The starting design is an antibody Fv modelled against a bacterial CENP-V/GFA domain-containing protein. All structures and binding outcomes here are computed predictions, and none has been measured in an experiment.

Target: MALLTHRGSCHCGAVRFEVDADLEAGTLRCNCSICRKTRAWLALVPADRFRLLAGEEMLADYRFGPGRIRHRFCRSCGVRPFGMSTDGRSVAVQITCLDDLSPEQLAALPIVYVDGANDRFDRPPALTSWL

Starting design: VH: EVQLVQSGAEVKKPGASVKVSCKASGYKFTDGNIYWVRQAPGQGLEWIGEINPGTDYTNFNEKFKSRATLTVDTSTSTAYLELSSLRSEDTAVYYCARDYPRHYWGQGTLVTVSS VL: DIQMTQSPSSLSASVGDRVTITCKASQNVFGFLAWFQQKPGKAPKGLIYSATLLQSGVPSRFSGSGSGTDFTLTISSLQPEDFATYYCQQLFNKPFTFGQGTKVEIK

Modelled complex:
């Protein structure tokens, strides 16, 4: 159980960041409307653990519904490396945008499933095999 | 420095309402949520709800949702908790707090509900 | 609601002792946990935010550790002013619930 610094990027490399996370404590998959389309697999961390290193000017924002999350996309390659809560508390980093993890390490990460489609972050959805 | 200064103690009868104020200073008032917590005598802490001063968006503990109203006045940097239909078990110290980026608490407001 | 369970509910220790308080969440709260100190008659005071980060002005003898469901507050060398009740709070999912508290008494 340890916080480790992970480096990540979008596909074209214009957006680069660091995040301090204990990935062995859990990662998150969600069935909500945006997450099903982006195939979101997230490291959810307090905002003070995240540092954008480059590419602020390349990031676009997408918000919908109550606007609780700024979904940050690279306007060059279209990848969404992270989202940020609008209340400033948290950052959700796309796990597959982390550059320092092998496929074996990715496969071993524990996943917490949440029923975001029903705004239930305290329970898994009924069907998780497609997440 | 961040300060949250609350209104003074209140004594109320059952069935009445109370409105507690929380004046913030030392930061941009719209830069974070204000949340409310209560503590009955000799008891632990109970989260009531929160409000975003920039959007007026609120979230409540379901226990309080039917009786609690949270508002802000951005011109005075003041948040308000109103709790209606008071009962004796509502006797507690009520705190406002800010949780981002750091945790700061008001001094507390004792609300006593007795006949 | 996410239940937060602290252990122990109270303890007595001597000045200079290492004190450890644990907090267990009923489900994963990731790193969204805070620790508070409350002295009698006073408002709670923030000690640790984001599970591990020391709030400004808090002595370095306080530290936080853990992630997921199991969290620890440590006081490396207890001081007379550390007599207080300590609370954890999860900030992952609303309502943002607190542990029941741990009272630390100094011998």
């Amino acid at each position: 159980m340890a916080l480790l610094t992970h480096r990540g990027s979008c596909h074209c490399g214009a957006v680069r960041f660091e995040v301090d996370a204990d990935l062995e404590a859990g990662t998150l998959r969600c069935n909500c409307s945006i997450c099903r389309k982006t195939r979101a697999w997230l490291a959810l961390v307090p905002a003070d653990r995240f540092r954008l290193l480059a590419g602020e000017e390349m990031l676009a924002d997408y918000r919908f519904g109550p606007g609780r999350i700024r979904h940050r996309f690279c306007r060059s390659c279209g990848v969404r490396p992270f989202g940020m809560s609008t209340d400033g508390r948290s950052v959700a980093v796309q796990i597959t945008c982390l550059d320092d993890l092998s496929p074996e390490q990715l496969a071993a990460l524990p996943i917490v499933y949440v029923d975001g489609a029903n705004d239930r972050f305290d329970r898994p959805p009924a069907l998780t095999s497609w997440l | 420095e961040v300060q949250l200064v609350q209104s003074g103690a209140e004594v109320k009868k059952p069935g009445a309402s109370v409105k507690v104020s929380c004046k913030a200073s030392g930061y941009k008032f719209t830069d974070g949520n204000i949340y409310w917590v209560r503590q009955a005598p000799g008891q632990g802490l109970e989260w009531i709800g929160e409000i975003n001063p920039g959007t007026d968006y609120t979230n409540f503990n379901e226990k309080f949702k039917s009786r609690a109203t949270l508002t802000v006045d951005t011109s005075t940097s003041t948040a308000y908790l109103e709790l209606s239909s008071l009962r004796s078990e509502d006797t507690a110290v009520y705190y406002c707090a800010r949780d981002y980026p750091r945790h700061y608490w008001g001094q507390g407001t004792l609300v006593t509900v007795s006949s | 609601d996410i239940q937060m369970t602290q252990s122990p509910s109270s303890l007595s220790a001597s000045v200079g002792d290492r004190v450890t308080i644990t907090c267990k969440a009923s489900q994963n709260v990731f790193g969204f946990l805070a620790w508070f100190q409350q002295k009698p008659g006073k408002a709670p005071k923030g000690l640790i935010y984001s599970a591990t980060l020391l709030q400004s002005g808090v002595p370095s003898r306080f530290s936080g550790s853990g992630s997921g469901t199991d969290f620890t507050l440590t006081i490396s060398s207890l001081q007379p002013e550390d007599f207080a009740t300590y609370y954890c709070q999860q900030l992952f999912n609303k309502p943002f619930t607190f542990g029941q508290g741990t009272k630390v008494e100094i011998k």

Binder residues carry H: (heavy chain) or L: (light chain), while target residues have no prefix. Numbering is sequential along each chain. The light chain lies across A25, L28, V112 and the L44–R49 stretch, while H:E50 and H:D99 form salt bridges with R89. Each variant is built on, and compared with, the best design so far, called the reference.

## Variant 1

Problem: Is L:N28D/L:G31R predicted to bind more strongly than the reference?

Solution: No, far more weakly. In CDR-L1, L:N28 hydrogen-bonds to the A25 backbone and rests against V112, while L:G31 grazes P46. The variant has no reliable pose, and neither mutation can be singled out.

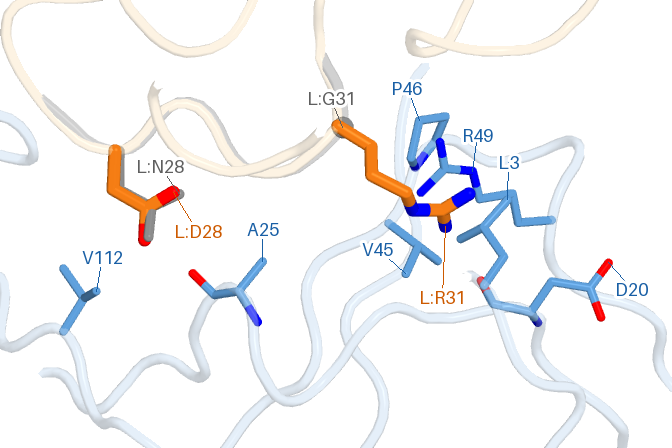
L:N28D/L:G31R overlaid on the reference pose near A25, P46 and V112, with old side chains gray, new ones orange and target residues blue. Here and below, any dashes link polar atoms that lie close in one sampled model; the text counts only contacts that most of the models share.

## Variant 2

Problem: Following H:N52F, how does predicted binding compare?

Solution: It is worse. This CDR-H2 asparagine has no stable contact, whereas phenylalanine lies against D87. The added contact does not explain the decline.

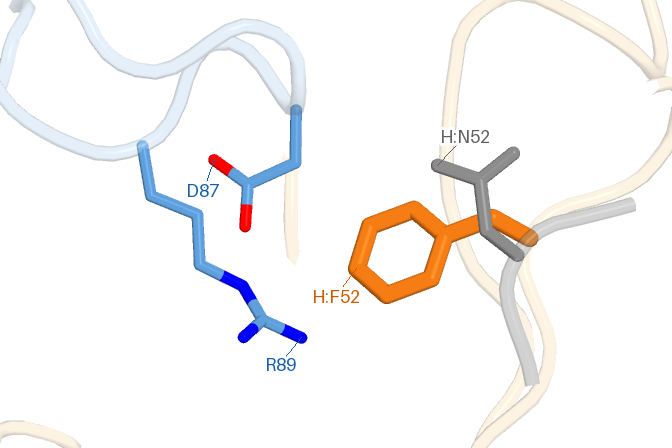
H:N52F with D87 and R89.

## Variant 3

Problem: Does L:N28Q/L:F30V make a weaker predicted binder?

Solution: Yes, much weaker, with no trustworthy pose. Glutamine lengthens the amide that meets A25, and valine replaces a ring that covers G26, L28 and V112. Either could spoil the fit.

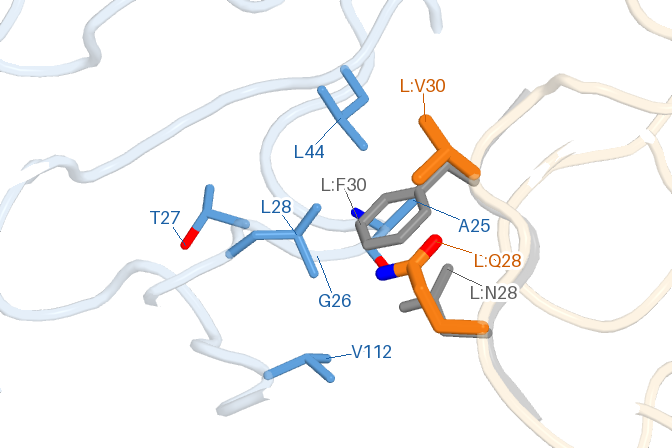
L:N28Q/L:F30V with A25, G26, L28 and V112.

## Variant 4

Problem: Is predicted binding diminished in H:Y57D/L:L53R?

Solution: No, it is enhanced, and this becomes the reference. In CDR-H2, a tyrosine that skims P66 and R68 becomes an aspartate forming a salt bridge with R68. In CDR-L2, a leucine resting on D48 becomes an arginine pairing with its charge. L:F92 also reaches F121. Complementary charges plausibly help, though the credit cannot be divided.

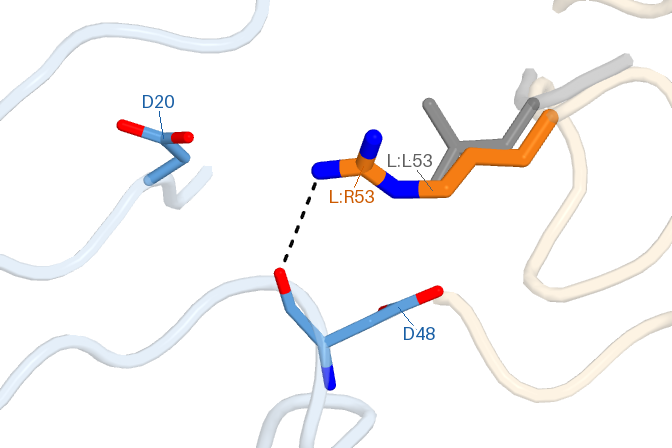
L:L53R with D20 and D48.

## Variant 5

Problem: Up, down or flat: predicted binding after L:F32M?

Solution: Flat, so the reference stays. The CDR-L1 phenylalanine sits on L44, V45, P46 and S90. Methionine keeps P46 and S90 and adds R89, while L:F30 picks up L44. A flexible hydrophobic side chain seems an adequate substitute.

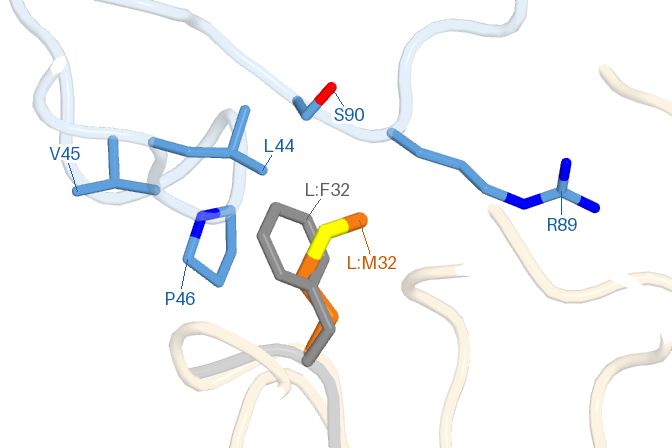
L:F32M with L44, V45, P46, R89 and S90.

## Variant 6

Problem: Is H:D31N a weaker or stronger predicted partner?

Solution: Apparently neither, and it is not kept. Neither residue holds a lasting contact from this CDR-H1 position, so the charge probably matters little.

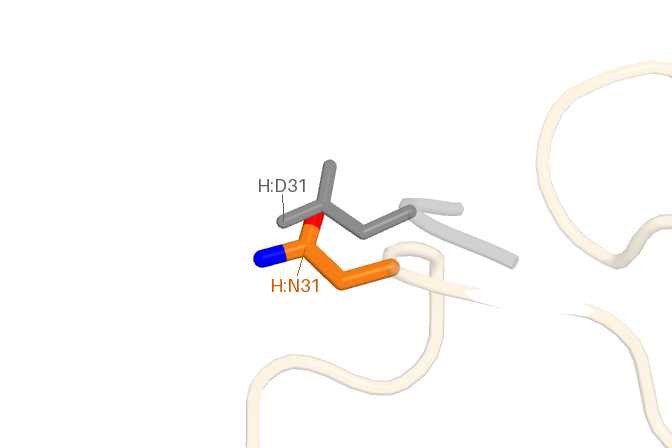
H:D31N, with no target residue near enough to draw.

## Variant 7

Problem: Is L:N93L expected to bind more strongly than the reference?

Solution: Yes, and it becomes the reference. The CDR-L3 asparagine only brushes F121 and D122. Leucine settles against F121, which L:F92 releases. A nonpolar side chain likely suits that aromatic ring better than an amide does.

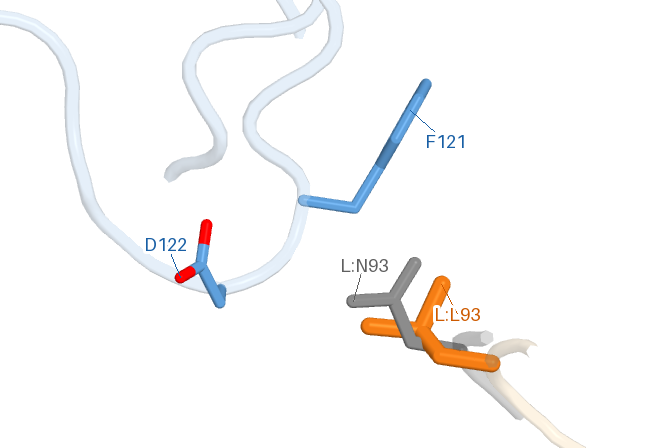
L:N93L with F121 and D122.

## Variant 8

Problem: Following L:N28D/L:S50A, how does modelled binding compare?

Solution: It is far worse, and the pose is uncertain. In CDR-L2, L:S50 touches P46 and hydrogen-bonds to D48 and, through backbone, to R49. Alanine lacks its hydroxyl, while aspartate lacks the amide donor that L:N28 can offer A25. Either loss could be responsible.

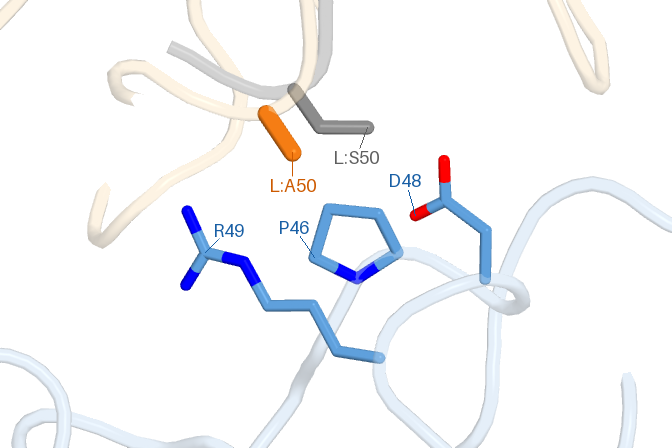
L:S50A with P46, D48 and R49.

## Variant 9

Problem: Does L:F30Y weaken predicted binding?

Solution: Yes. Phenylalanine in this reference lies on L28 and L44. Tyrosine contacts G26 instead, and L:N28 loses V112. The hydroxyl may draw the ring away from the leucines.

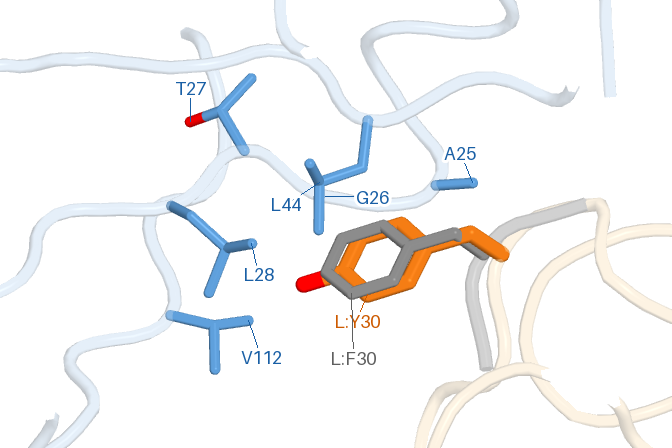
L:F30Y with G26, L28, L44 and V112.

## Variant 10

Problem: Is computed binding diminished in L:G31D?

Solution: Yes, diminished. Glycine scarcely meets P46 and R49, whereas aspartate presses on both and forms a salt bridge with R49. H:Y100 also gains P46. These contacts do not explain the loss, though the loop may need glycine's small size or flexibility.

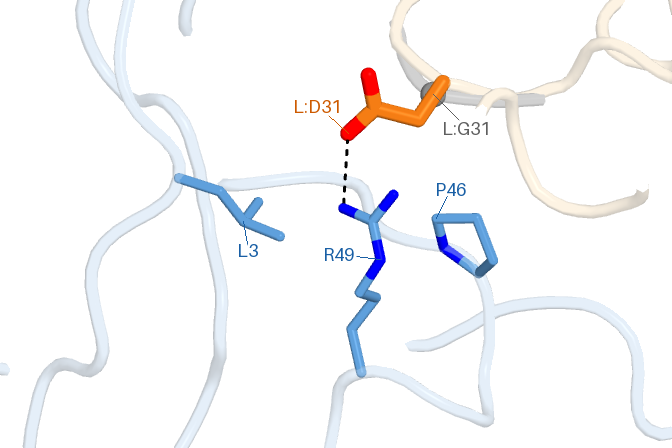
L:G31D with P46 and R49.

## Variant 11

Problem: Up, down or flat: predicted binding after L:S50K?

Solution: Sharply down, with no dependable pose. Serine fits against P46, D48 and R49. Lysine might pair with D48 in principle, but is probably too long for this spot.

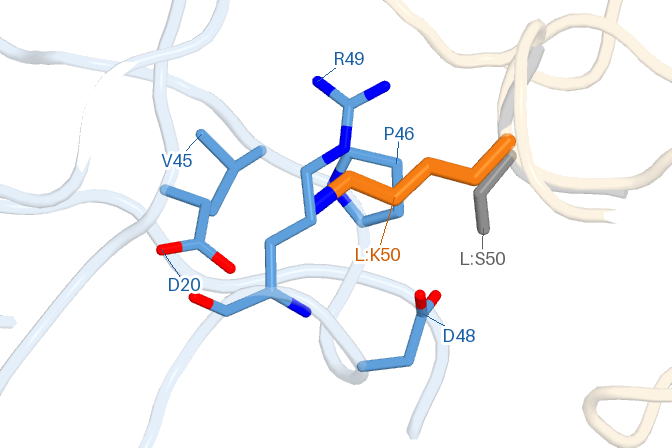
L:S50K overlaid on the reference pose near P46, D48 and R49.

## Variant 12

Problem: Is L:N28F a weaker or stronger predicted partner?

Solution: Much weaker, it appears, and no convincing pose emerges. The ring cannot reproduce asparagine's hydrogen bond to A25 and may crowd V112. This lone mutation suggests that the earlier replacements of L:N28 could also have hurt.

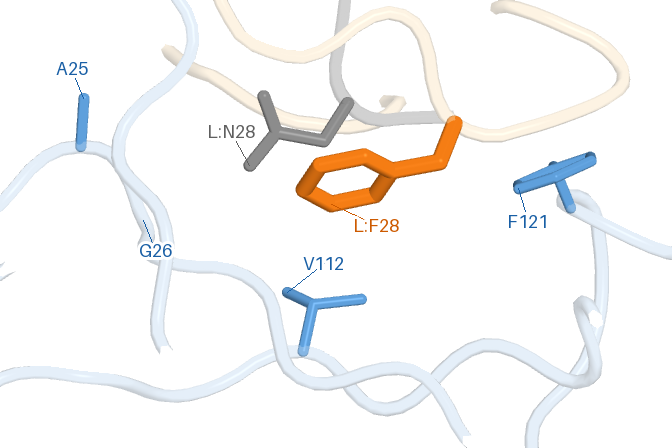
L:N28F with A25 and V112.

## Variant 13

Problem: Is L:R53H predicted to bind more strongly than the reference?

Solution: No, about equally, so arginine stays. Arginine here forms salt bridges with D20 and D48 but sits near the positive R51. Histidine simply hydrogen-bonds to D48. Relief from repulsion may offset the lost bridges.

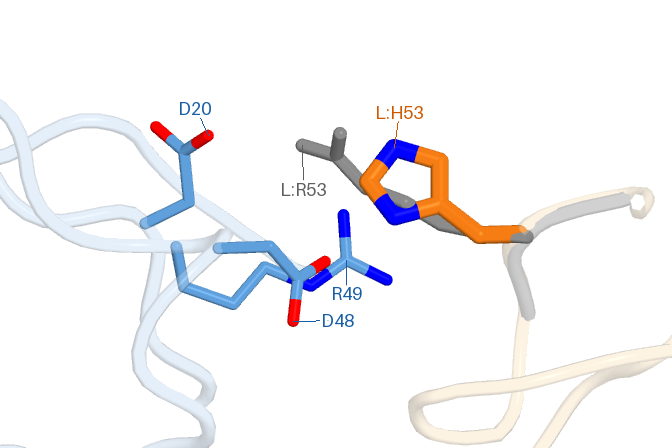
L:R53H with D20, D48 and R49.

## Variant 14

Problem: Following H:E50D, how does predicted binding compare?

Solution: It is comparable, and glutamate is retained. This CDR-H2 glutamate pairs with R89 but lies near the negative D87. The shorter aspartate hardly reaches R89, yet also avoids D87, so the effects may cancel.

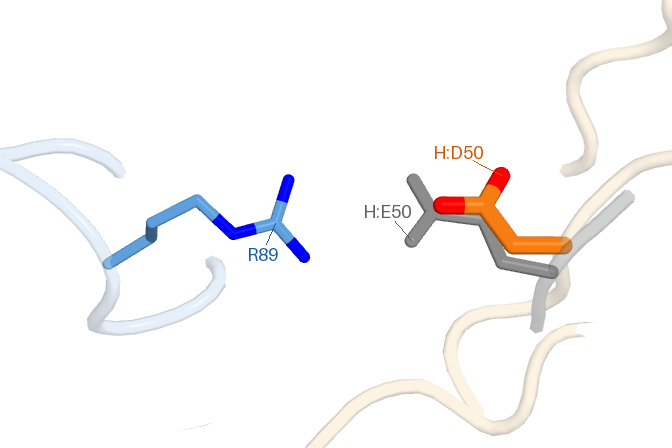
H:E50D with R89.

## Variant 15

Problem: Does L:F32Y make a weaker predicted binder?

Solution: Yes, far weaker, leaving no credible pose. Since methionine is tolerated, the site formed by L44, V45, P46 and S90 seems to accept a different hydrophobic shape but not a hydroxyl on a rigid ring.

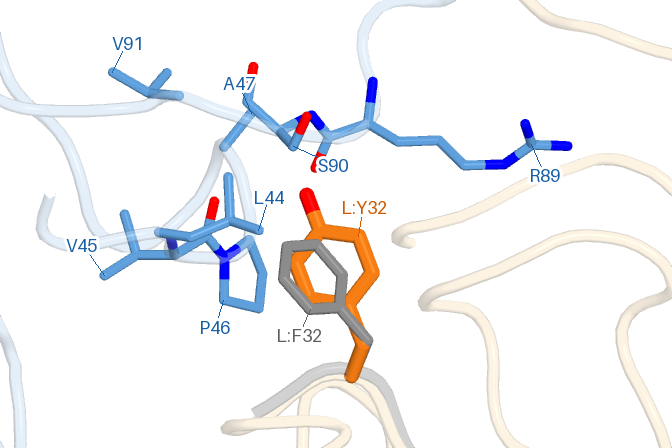
L:F32Y overlaid on the reference pose near L44, V45, P46 and S90.

## Variant 16

Problem: Is predicted binding diminished when H:N52F is made on the current reference?

Solution: No, it is enhanced, and the mutation is kept. Asparagine just grazes T86 and D87. Phenylalanine rests on D87, and H:N33 gains contact with R89. The same mutation meets D87 in variant 2 yet fares worse, so its value seems to depend on the background, perhaps the nearby H:Y57D.

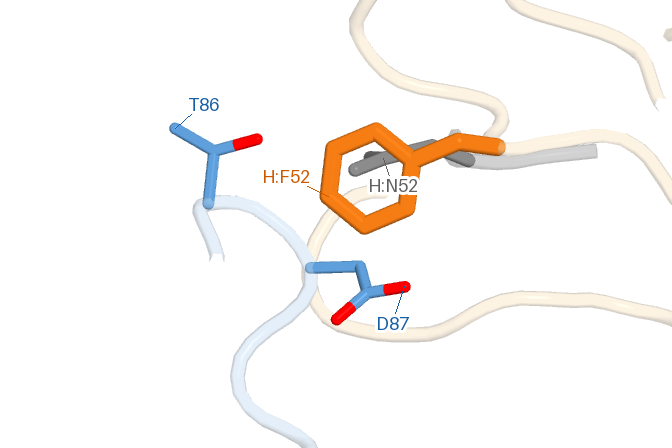
H:N52F with T86 and D87.

## Variant 17

Problem: Up, down or flat: predicted binding after H:D99E?

Solution: Down, so the reference stands. The CDR-H3 aspartate forms a salt bridge with R89, which glutamate only skims. The H:N33–R89 and L:F30–G26 contacts and the H:D57–R68 bridge also disappear. The extra length probably misplaces the charge and shifts the interface.

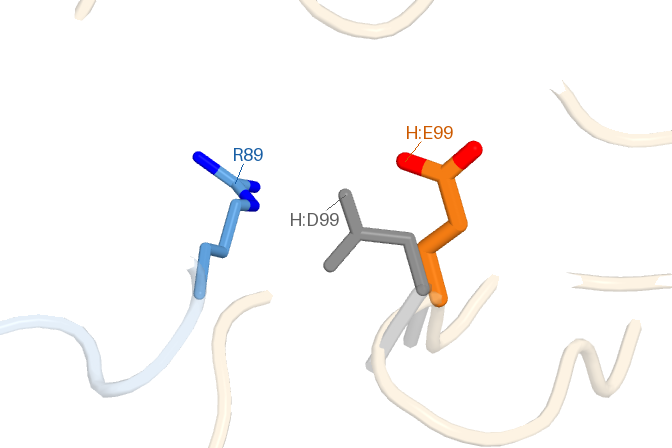
H:D99E with R89.

## What the target wants

The best design is variant 16, carrying H:N52F/H:Y57D/L:L53R/L:N93L. It has a confidently modelled interface and is predicted to bind far better than the starting design.

Final design: VH: EVQLVQSGAEVKKPGASVKVSCKASGYKFTDGNIYWVRQAPGQGLEWIGEIFPGTDDTNFNEKFKSRATLTVDTSTSTAYLELSSLRSEDTAVYYCARDYPRHYWGQGTLVTVSS VL: DIQMTQSPSSLSASVGDRVTITCKASQNVFGFLAWFQQKPGKAPKGLIYSATRLQSGVPSRFSGSGSGTDFTLTISSLQPEDFATYYCQQLFLKPFTFGQGTKVEIK

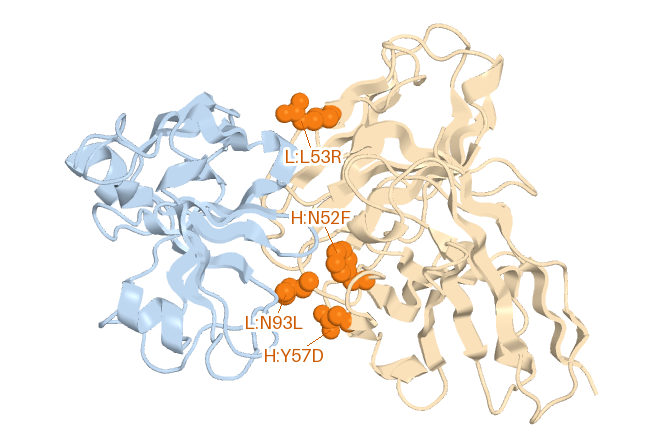
The final complex, with the target pale blue, the binder pale orange and side chains that differ from the start as orange spheres.

The predictions favor a close-fitting light chain: asparagine at L:28 for the A25 backbone, glycine at L:31, and a small serine at L:50 beside D48. Nonpolar side chains suit the hydrophobic surfaces, with phenylalanine at L:30 on L28 and L44, phenylalanine or methionine at L:32 on P46, and leucine at L:93 on F121.

Among charged contacts, they favor aspartate at H:99 for R89, and aspartate at H:57 for R68 together with arginine at L:53 for D48, where histidine does about as well. H:50 accepts either acid. Phenylalanine at H:52 helps only in the later background. H:Y100 contacts P46–D48, G88 and R89, but is never varied.

The predictions argue against tyrosine at L:30 or L:32, bulk at L:28 or L:50, and a longer acid at H:99. As L:G31D shows, a new salt bridge alone does not guarantee better predicted binding.